# Editing a nanobody against a KilA-N domain protein

The target is a KilA-N DNA-binding domain-containing protein from Gammaproteobacteria.

Target sequence: MASVDPIPFAGEQTLSLRQIDELNGLAKGSSFRLFKTCEEELVEGRDFYWLNAELHAGFIDQLKREGRIYATTRNLVLLTRSGYEQIRIRSRS

Starting nanobody, numbered sequentially along the chain: QVQLQESGGGLVQPGGSLRLSCAASGFDIDSATMNWVRQAPGEGREWVSSIGSRSDNTYYADSVKGRFTIARDNVKNTLYLLMDSLKSDDTAVYYCAREARRGYDDEPSTLSWGQGTQVTVSS

Predicted complex (target, then binder):
């Protein structure tokens, strides 16, 4: 069965929204929409990282080539373990 | 008008320390995510560190974690990068950058840049 390789960033292991969709058998974009509904309750630097496309272009391009994020990604959101758990809690309510 | 002015660069020996400053005007420095970015000769820009708006959460590229500290002083409206244990690989022009708007899937983010300050680490 397919597993996902977490993305190392800022000294942490993270998951992209694509990886979360795949891990949970969700349609494309499901985790992004959930993230957007919860975003105000999440803490940047603890629950997620926002990677500006201009600042992180090479890293983002590599992740696209590896299929770890969607090809249409412009700016990248990466969730930490804490952020993933927060999204899961809110998806069950 | 948004302006960012870096200072504090210079020549330092390996193992040395420097503190970079980025004086901001035209906006409150805690209203946006602030970044340090560096560019070595002949290379692309490399993200170094960020400090988030309002939360003061900080994060660092693996290459500088444990050696560099990002901080801001909201009273002086100034961003800092405290650099310790400098190595020759840290030689670069250092820029501060303000994220004026965080883009979503179909919206671009907007960055404002300073002019940069040169840091040279050589023996």
């Amino acid at each position: 069965m397919a597993s996902v390789d977490p993305i190392p960033f800022a000294g942490e292991q993270t998951l992209s929204l694509r990886q979360i969709d795949e891990l949970n058998g969700l349609a494309k974009g499901s985790s992004f929409r959930l993230f957007k509904t919860c975003e105000e309750e999440l803490v940047e630097g603890r629950d997620f990282y926002w990677l500006n496309a201009e600042l992180h272009a090479g890293f983002i391009d590599q992740l696209k080539r590896e299929g770890r994020i969607y090809a249409t990604t412009r700016n990248l959101v990466l969730l930490t373990r804490s952020g993933y758990e927060q999204i899961r809690i809110r998806s069950r309510s | 008008q948004v302006q960012l002015q870096e200072s504090g660069g210079g020549l330092v020996q390996p193992g040395g320390s420097l503190r970079l400053s980025c004086a901001a005007s035209g906006f409150d420095i805690d209203s946006a995510t602030m970044n340090w970015v560096r560019q070595a000769p002949g290379e692309g820009r490399e993200w170094v560190s960020s400090i988030g708006s309002r939360s003061d959460n900080t994060y660092y590229a693996d290459s500088v974690k444990g050696r560099f500290t990002i901080a801001r002083d909201n009273v002086k409206n100034t961003l800092y990068l405290l650099m310790d244990s400098l190595k020759s690989d840290d030689t670069a022009v250092y820029y501060c950058a303000r994220e004026a708007r965080r883009g979503y899937d179909d919206e671009p983010s907007t960055l404002s840049w300073g002019q940069g300050t040169q840091v040279t680490v050589s023996s």

Nothing here is measured in a lab: every structure and every effect on binding is a computational prediction.

## Asn57→Ile

The starting nanobody is our first baseline. Its Asn57, in CDR2, hydrogen-bonds to the backbone of target Glu44. Is binding weaker or stronger with isoleucine there?

Prediction: Neither. Ile57 rests against target Gly45, perhaps offsetting the lost bond. The baseline stays.

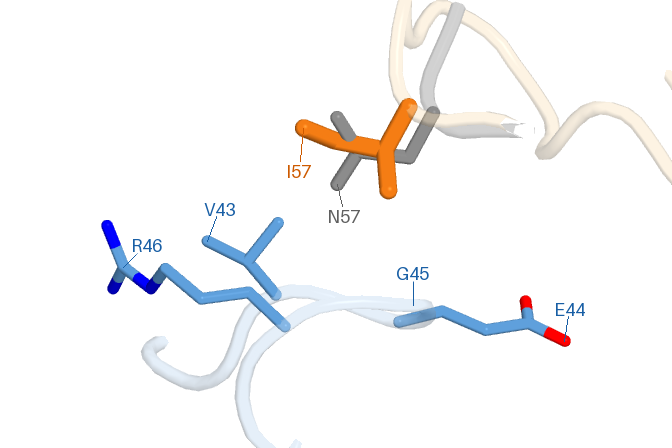
Asn57→Ile beside target Glu44 and Gly45, with the old side chain gray, the new one orange and target residues blue. In every panel, a dashed line is a polar contact in that particular model; the description keeps to bonds found in a majority of the models.

## Thr33→Asn + Asn35→Val + Arg102→Asn

Binder Thr33 grazes target Glu44, Asn35 meets target Leu55, and Arg102 lies against target Trp50 while forming a salt bridge with Glu44. Do these edits improve recognition?

Prediction: No, recognition is unaffected. Asn33 and Val35 keep the old contacts, while Asn102 disengages. New contacts from binder Gly103 and Asp105, to target Lys36 and Trp50 respectively, may compensate. The edits are dropped.

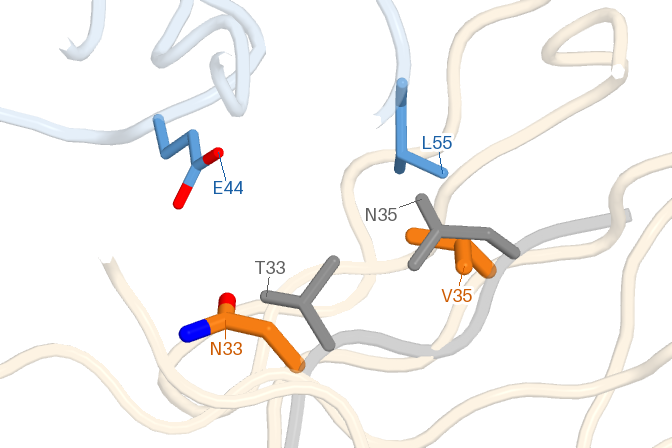
Asn35→Val and Thr33→Asn with target Glu44 and Leu55.

## Ser55→Asn + Gly103→Ser

Binder Ser55 only brushes target Glu44, and Gly103 skims target Trp50 and Asn75. Is binding preserved in this mutant?

Prediction: Preserved and improved. Asn55 hydrogen-bonds to the Glu44 backbone, and Ser103 grazes target Lys36 and Glu39. Binder Tyr104 now meets target Phe35 and Glu44, hydrogen-bonding to the latter. A fuller grip on Glu44 may explain the gain, though neither edit is tested alone. Both join the baseline.

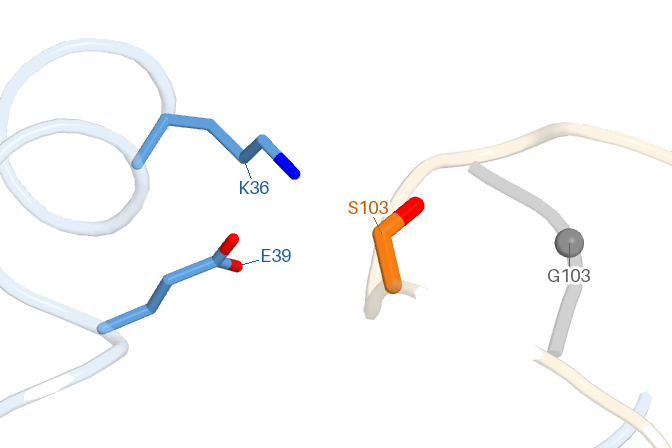
Gly103→Ser near target Lys36 and Glu39, with the old binder laid onto the new pose.

## Pro108→Phe

Pro108, in CDR3, sits against target Arg74. Suppose phenylalanine took its place: would the nanobody be a poorer binder?

Prediction: No, about as good as before. Phe108 finds no lasting partner, suggesting that the proline's contact is dispensable. Binder Arg102 replaces Arg101 at target Glu44 and Trp50. The baseline stays.

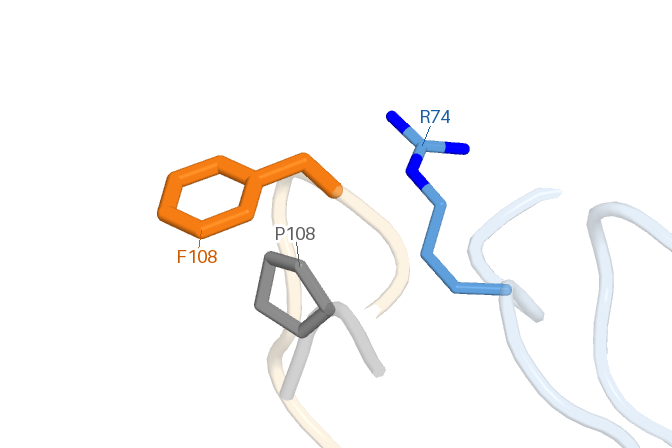
Pro108→Phe beside target Arg74.

## Gly52→Ile

Gly52, in CDR2, has no consistent contact with the target. Weaker or stronger: the binder with isoleucine here?

Prediction: Stronger. Ile52 packs against target Glu44, plausibly filling space that glycine leaves empty. Even a charged glutamate has a hydrocarbon stretch that a nonpolar group can cover. Binder Arg102 again takes over from Arg101, and binder Tyr59 loses its hydrogen bond to Glu44. Ile52 is carried forward.

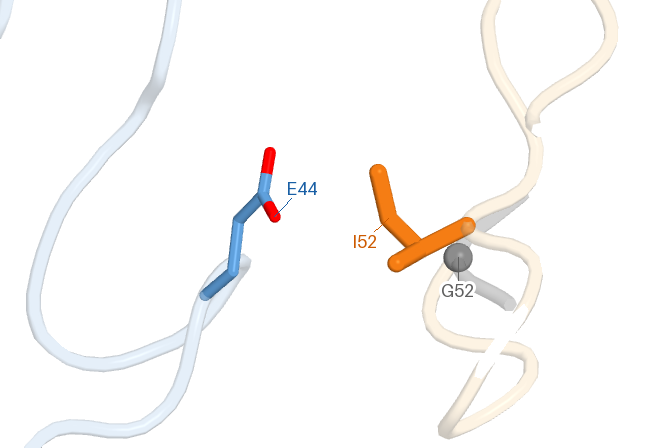
Gly52→Ile beside target Glu44.

## Asp30→Gly + Pro108→Phe + Ser109→Ala + Leu111→Val

Binder Asp30 has no stable contact. Pro108 now grazes target Arg74 and Asn75, Ser109 brushes target Asn52 and Glu54, and Leu111 rests on target Glu54 and Leu55. Does this combination improve recognition?

Prediction: Yes, recognition improves. Gly30 and Phe108 are unengaged, Ala109 skims target Trp50 and Asn52, and Val111 keeps leucine's partners. The benefit may be indirect: binder Tyr104 gains a backbone hydrogen bond to Trp50, and binder Arg101 reclaims the salt bridge with target Glu44. All four edits are kept.

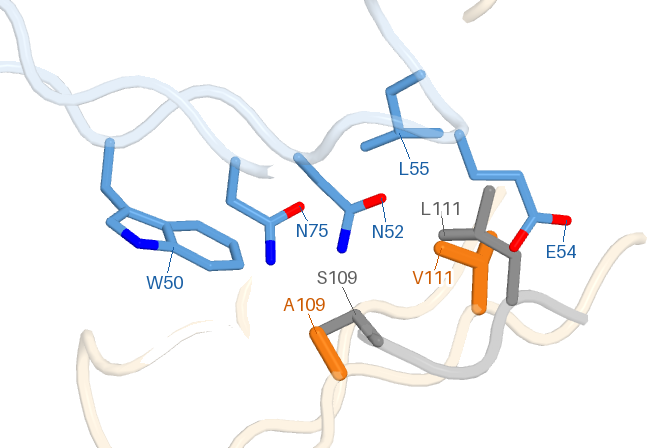
Leu111→Val and Ser109→Ala with target Trp50, Asn52, Glu54 and Leu55.

## Tyr59→Thr

Tyr59, in CDR2, spans target Phe9, Ala10 and Tyr49. Is binding preserved with threonine?

Prediction: Yes, essentially preserved. Thr59 reaches only Tyr49, while the backbone of binder Asp106 gains a hydrogen bond to target Asn75. The ring's wider reach seems either minor or replaceable. The baseline keeps tyrosine.

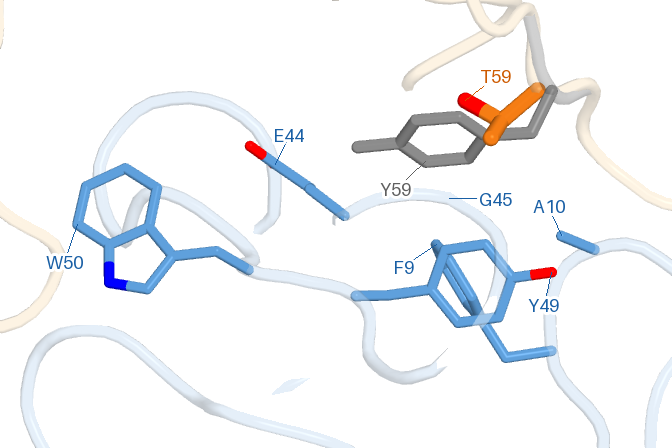
Tyr59→Thr with target Phe9, Ala10 and Tyr49.

## Gly30→Asp + Arg54→Asn + Glu99→Val + Asp105→Thr

Binder Gly30 and Arg54 lack regular partners. Glu99 lies against target Trp50, and Asp105 forms a salt bridge with target Lys36. Suppose all four changed: would binding be poorer?

Prediction: No, about as good as before. Positions 30 and 54 remain unengaged, and Val99 adds target Leu55. Thr105 trades the salt bridge for packing across target Phe32, Phe35 and Lys36 and a hydrogen bond to Glu39. Gains and losses may cancel. The baseline stays.

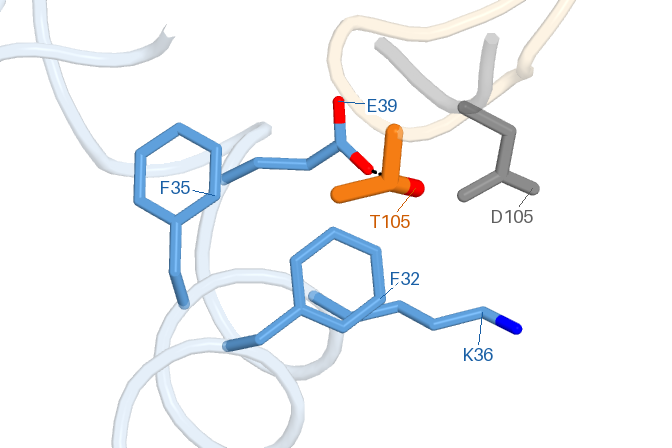
Asp105→Thr with target Phe32, Phe35, Lys36 and Glu39.

## Asn57→Leu + Tyr59→Asp + Asp106→Glu + Ala109→Gly

Binder Asn57 bonds to the backbone of target Glu44, and Tyr59 covers target Phe9, Ala10 and Tyr49. Asp106 lightly touches target Asn75, as Ala109 does target Trp50 and Asn52. Is this mutant weaker or stronger?

Prediction: Much weaker. Leu57 meets target Gly45, Asp59 retains only Tyr49, Glu106 loses contact and Gly109 grazes target Glu54. Binder Tyr104 lets go of target Glu44 and Phe48. That shift, or placing a charge beside the target's aromatic rings, could be responsible. The edits are dropped.

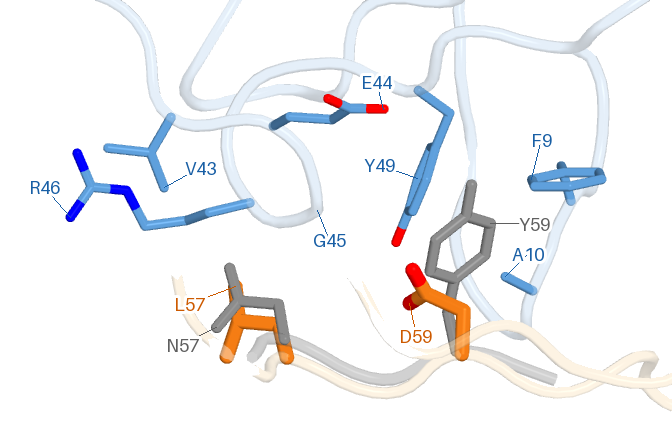
Tyr59→Asp and Asn57→Leu with target Phe9, Ala10, Glu44, Gly45 and Tyr49.

## Asn55→Thr + Asn57→Ile + Glu99→Leu

Both binder asparagines hydrogen-bond to the backbone of target Glu44, while Glu99 rests on target Trp50. Do these replacements improve recognition?

Prediction: Yes, recognition improves. Both bonds disappear: Thr55 disengages and Ile57 lies against target Gly45. Leu99 spans target Trp50, Asn52 and Leu55, a largely hydrophobic patch that probably suits leucine better than glutamate. Asn57→Ile alone made little difference earlier, but no mutant isolates the other two edits. All three enter the baseline.

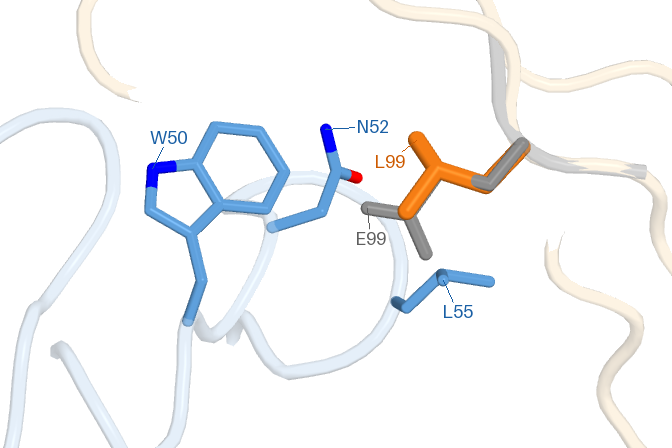
Glu99→Leu with target Trp50, Asn52 and Leu55.

## Ile52→Ala

Binder Ile52 presses against target Glu44. Is binding preserved with alanine?

Prediction: No, it's reduced. Ala52 still touches Glu44, but a methyl group presumably fills the space less well. Binder Tyr104 also loses its packing against Glu44 and its backbone bond to target Trp50. Isoleucine stays.

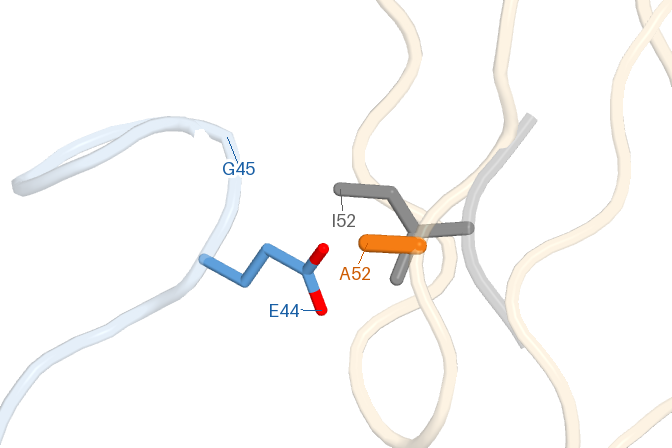
Ile52→Ala beside target Glu44 and Gly45.

## Ile52→Tyr

Suppose binder Ile52, resting on target Glu44, became tyrosine instead. Would the nanobody be a poorer binder?

Prediction: Yes, a far poorer one. Tyr52 hydrogen-bonds to Glu44 and packs against both it and target Gly45, so the contacts don't explain the drop. The ring may be too bulky to sit comfortably. The baseline stays.

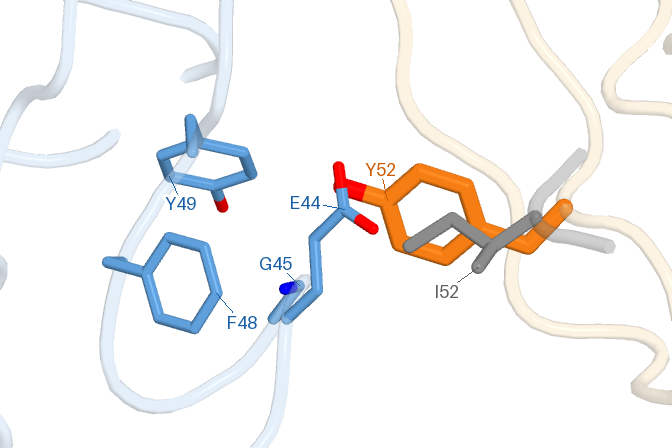
Ile52→Tyr with target Glu44, Gly45, Phe48 and Tyr49.

## Ile52→Pro + Tyr59→Thr + Tyr104→Gln

Binder Ile52 meets target Glu44, and Tyr59 covers target Phe9, Ala10 and Tyr49. Tyr104 nestles among target Glu39, Glu44, Phe48 and Trp50, with hydrogen bonds to Glu44 and Trp50. Weaker or stronger: the binder with all three replaced?

Prediction: Much weaker. Pro52 still touches Glu44 and Thr59 keeps Tyr49, but Gln104 leaves tyrosine's site to bond with target Lys36 and Glu40. Binder Arg101 and Asp105 lose their original salt bridges. Since Tyr59→Thr alone was tolerated, the other two edits are likelier causes. None is kept.

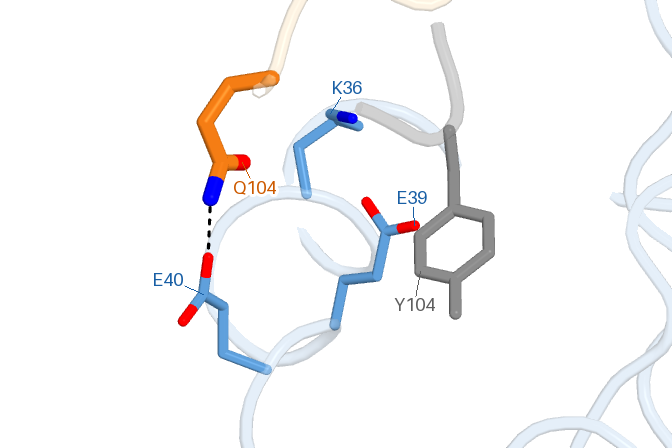
Tyr104→Gln near target Lys36, Glu39 and Glu40, with the old binder laid onto the new pose.

## Thr33→Ala + Glu107→Pro

Binder Thr33 now has no lasting contact, while the backbone of Glu107 hydrogen-bonds to target Arg74. Does this pair of edits improve recognition?

Prediction: No, recognition worsens. Ala33 remains unengaged, and Pro107 only grazes Arg74. Proline's restricted backbone may disfavor the loop shape that allows the bond, though an indirect effect of Ala33 is possible. Both edits are dropped.

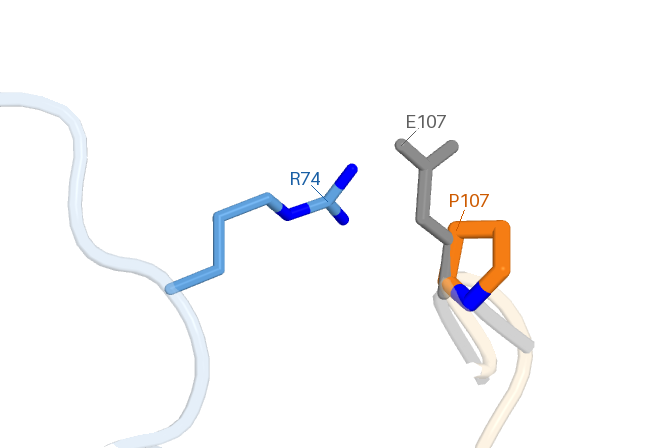
Glu107→Pro beside target Arg74.

## Ile57→Glu + Tyr104→Asn + Asp105→Gln + Ala109→Thr

Binder Ile57 lies on target Gly45, Tyr104 occupies its site by target Glu44 and Trp50, Asp105 pairs with target Lys36, and Ala109 skims target Trp50 and Asn52. Is binding preserved in this mutant?

Prediction: No, it's greatly reduced. Thr109 settles against Trp50, but Glu57 and Asn104 make only glancing contacts, and Gln105 has no stable partner. Losing the ring and the salt bridge probably hurts, and Glu57 may be repelled by Glu44. The baseline stays.

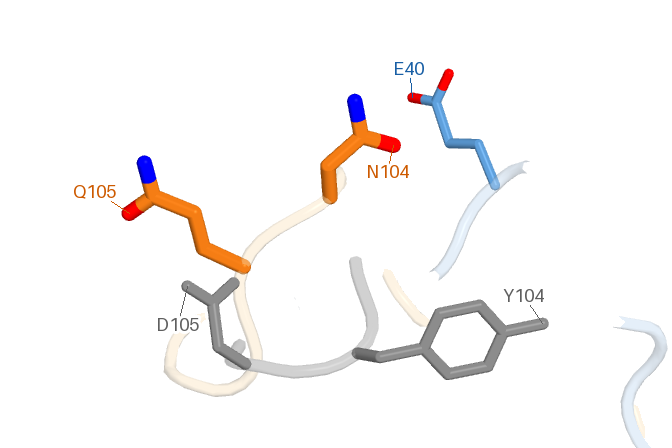
Tyr104→Asn and Asp105→Gln near target Glu40, with the old binder laid onto the new pose.

## Ile52→Thr + Ala97→Met + Leu99→Trp + Asp106→His

Binder Ile52 meets target Glu44, and Leu99 covers target Trp50, Asn52 and Leu55. Ala97 and Asp106 brush target Leu55 and Asn75, respectively. Suppose these edits were present: would binding be poorer?

Prediction: Yes, far poorer. The mutant cannot be placed reliably on the target, so its contacts are unknown. Crowding by two larger side chains near Leu55 is one guess. The edits are dropped.

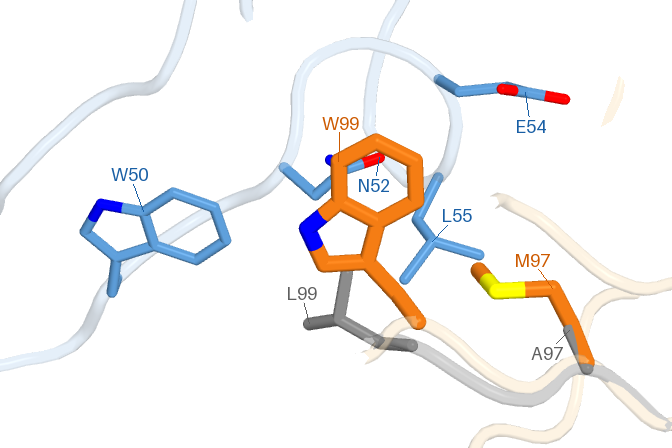
Leu99→Trp and Ala97→Met near target Trp50, Asn52 and Leu55, with the mutant laid onto the baseline's pose.

## Ile57→Phe + Leu99→Trp + Ala109→Ser

Binder Ile57 touches target Gly45. Leu99 covers target Trp50, Asn52 and Leu55, with Ala109 grazing the first two. Is the edited binder weaker or stronger?

Prediction: Weaker. Phe57 adds target Tyr49, Trp99 adds target Leu51, and Ser109 brushes Asn52. However, binder Tyr104 loses its hold on target Glu44 and its backbone bond to Trp50. The larger rings may gain their contacts at Tyr104's expense. The baseline stays.

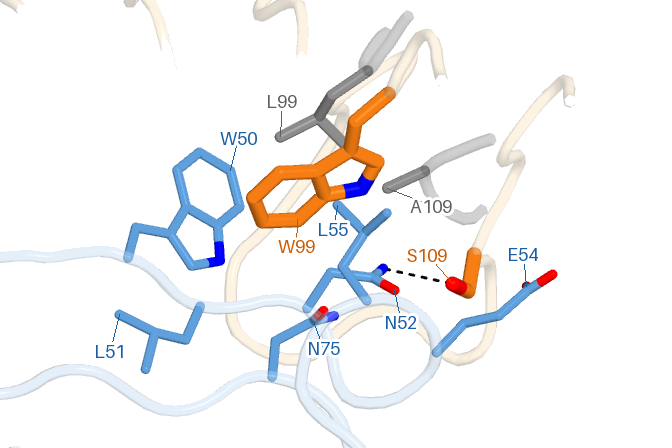
Leu99→Trp and Ala109→Ser with target Trp50, Leu51, Asn52 and Leu55.

## Leu99→Tyr

Binder Leu99 sits against target Trp50, Asn52 and Leu55. Does tyrosine here improve recognition?

Prediction: No, recognition worsens. Tyr99 keeps the same partners, but binder Tyr104 stops packing against target Glu44. This suggests that a ring at position 99 disturbs the fit of CDR3. Leucine stays.

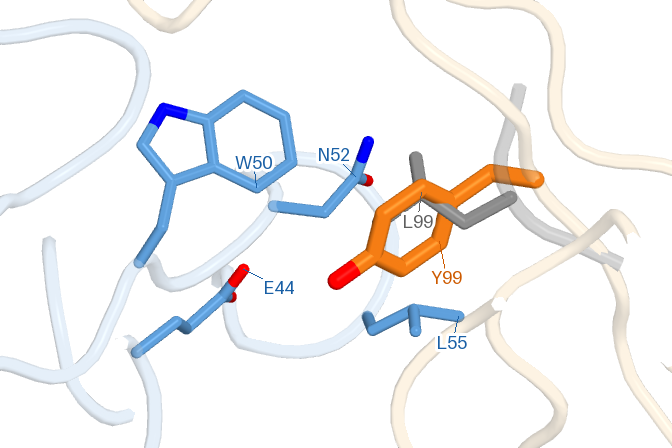
Leu99→Tyr with target Glu44, Trp50, Asn52 and Leu55.

## What this target wants from a binder

The best design carries Asp30→Gly + Gly52→Ile + Ser55→Thr + Asn57→Ile + Glu99→Leu + Gly103→Ser + Pro108→Phe + Ser109→Ala + Leu111→Val. It is predicted to bind far better than the starting nanobody, with a confidently modelled interface.

Final sequence: QVQLQESGGGLVQPGGSLRLSCAASGFDIGSATMNWVRQAPGEGREWVSSIISRTDITYYADSVKGRFTIARDNVKNTLYLLMDSLKSDDTAVYYCARLARRSYDDEFATVSWGQGTQVTVSS

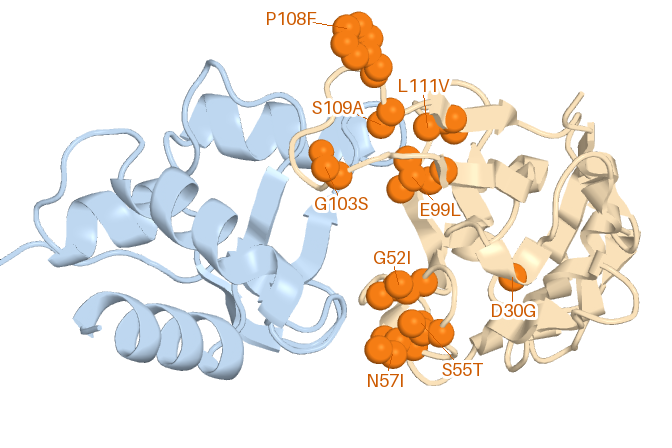
The final complex, with the target pale blue, the binder pale orange and side chains that differ from the start as orange spheres.

The predictions favor medium-sized aliphatic side chains at binder positions 52 and 99. Ile52, against target Glu44, has the clearest support, beating glycine, alanine and tyrosine in single edits. Leu99 suits target Trp50, Asn52 and Leu55, although its gain comes alongside other edits.

They also favor keeping binder Tyr104 seated among target Glu39, Glu44, Phe48 and Trp50, since many of the mutants predicted to bind less well replace or dislodge it. Around it, the modelled interface uses a positive Arg101 against target Glu44, a negative Asp105 against target Lys36, and the Glu107 backbone against target Arg74.

The binder's framework adds contacts that no edit tests: Trp47 on target Phe9 and His56, Trp113 on target Glu54 and Leu55, and hydrogen bonds from Asp62 and Lys65 to the target backbone at Gly11 and Ala10. Some positions appear forgiving, with 57 accepting asparagine or isoleucine, 59 tyrosine or threonine, and 108 proline or phenylalanine.

The predictions argue against very small residues or tyrosine at binder position 52, and against aromatic rings at 99. On the weaker evidence of combined edits, they also disfavor acidic residues at 57 and 59, and proline at 107. Extra contacts appear to be worth little when they unseat Tyr104.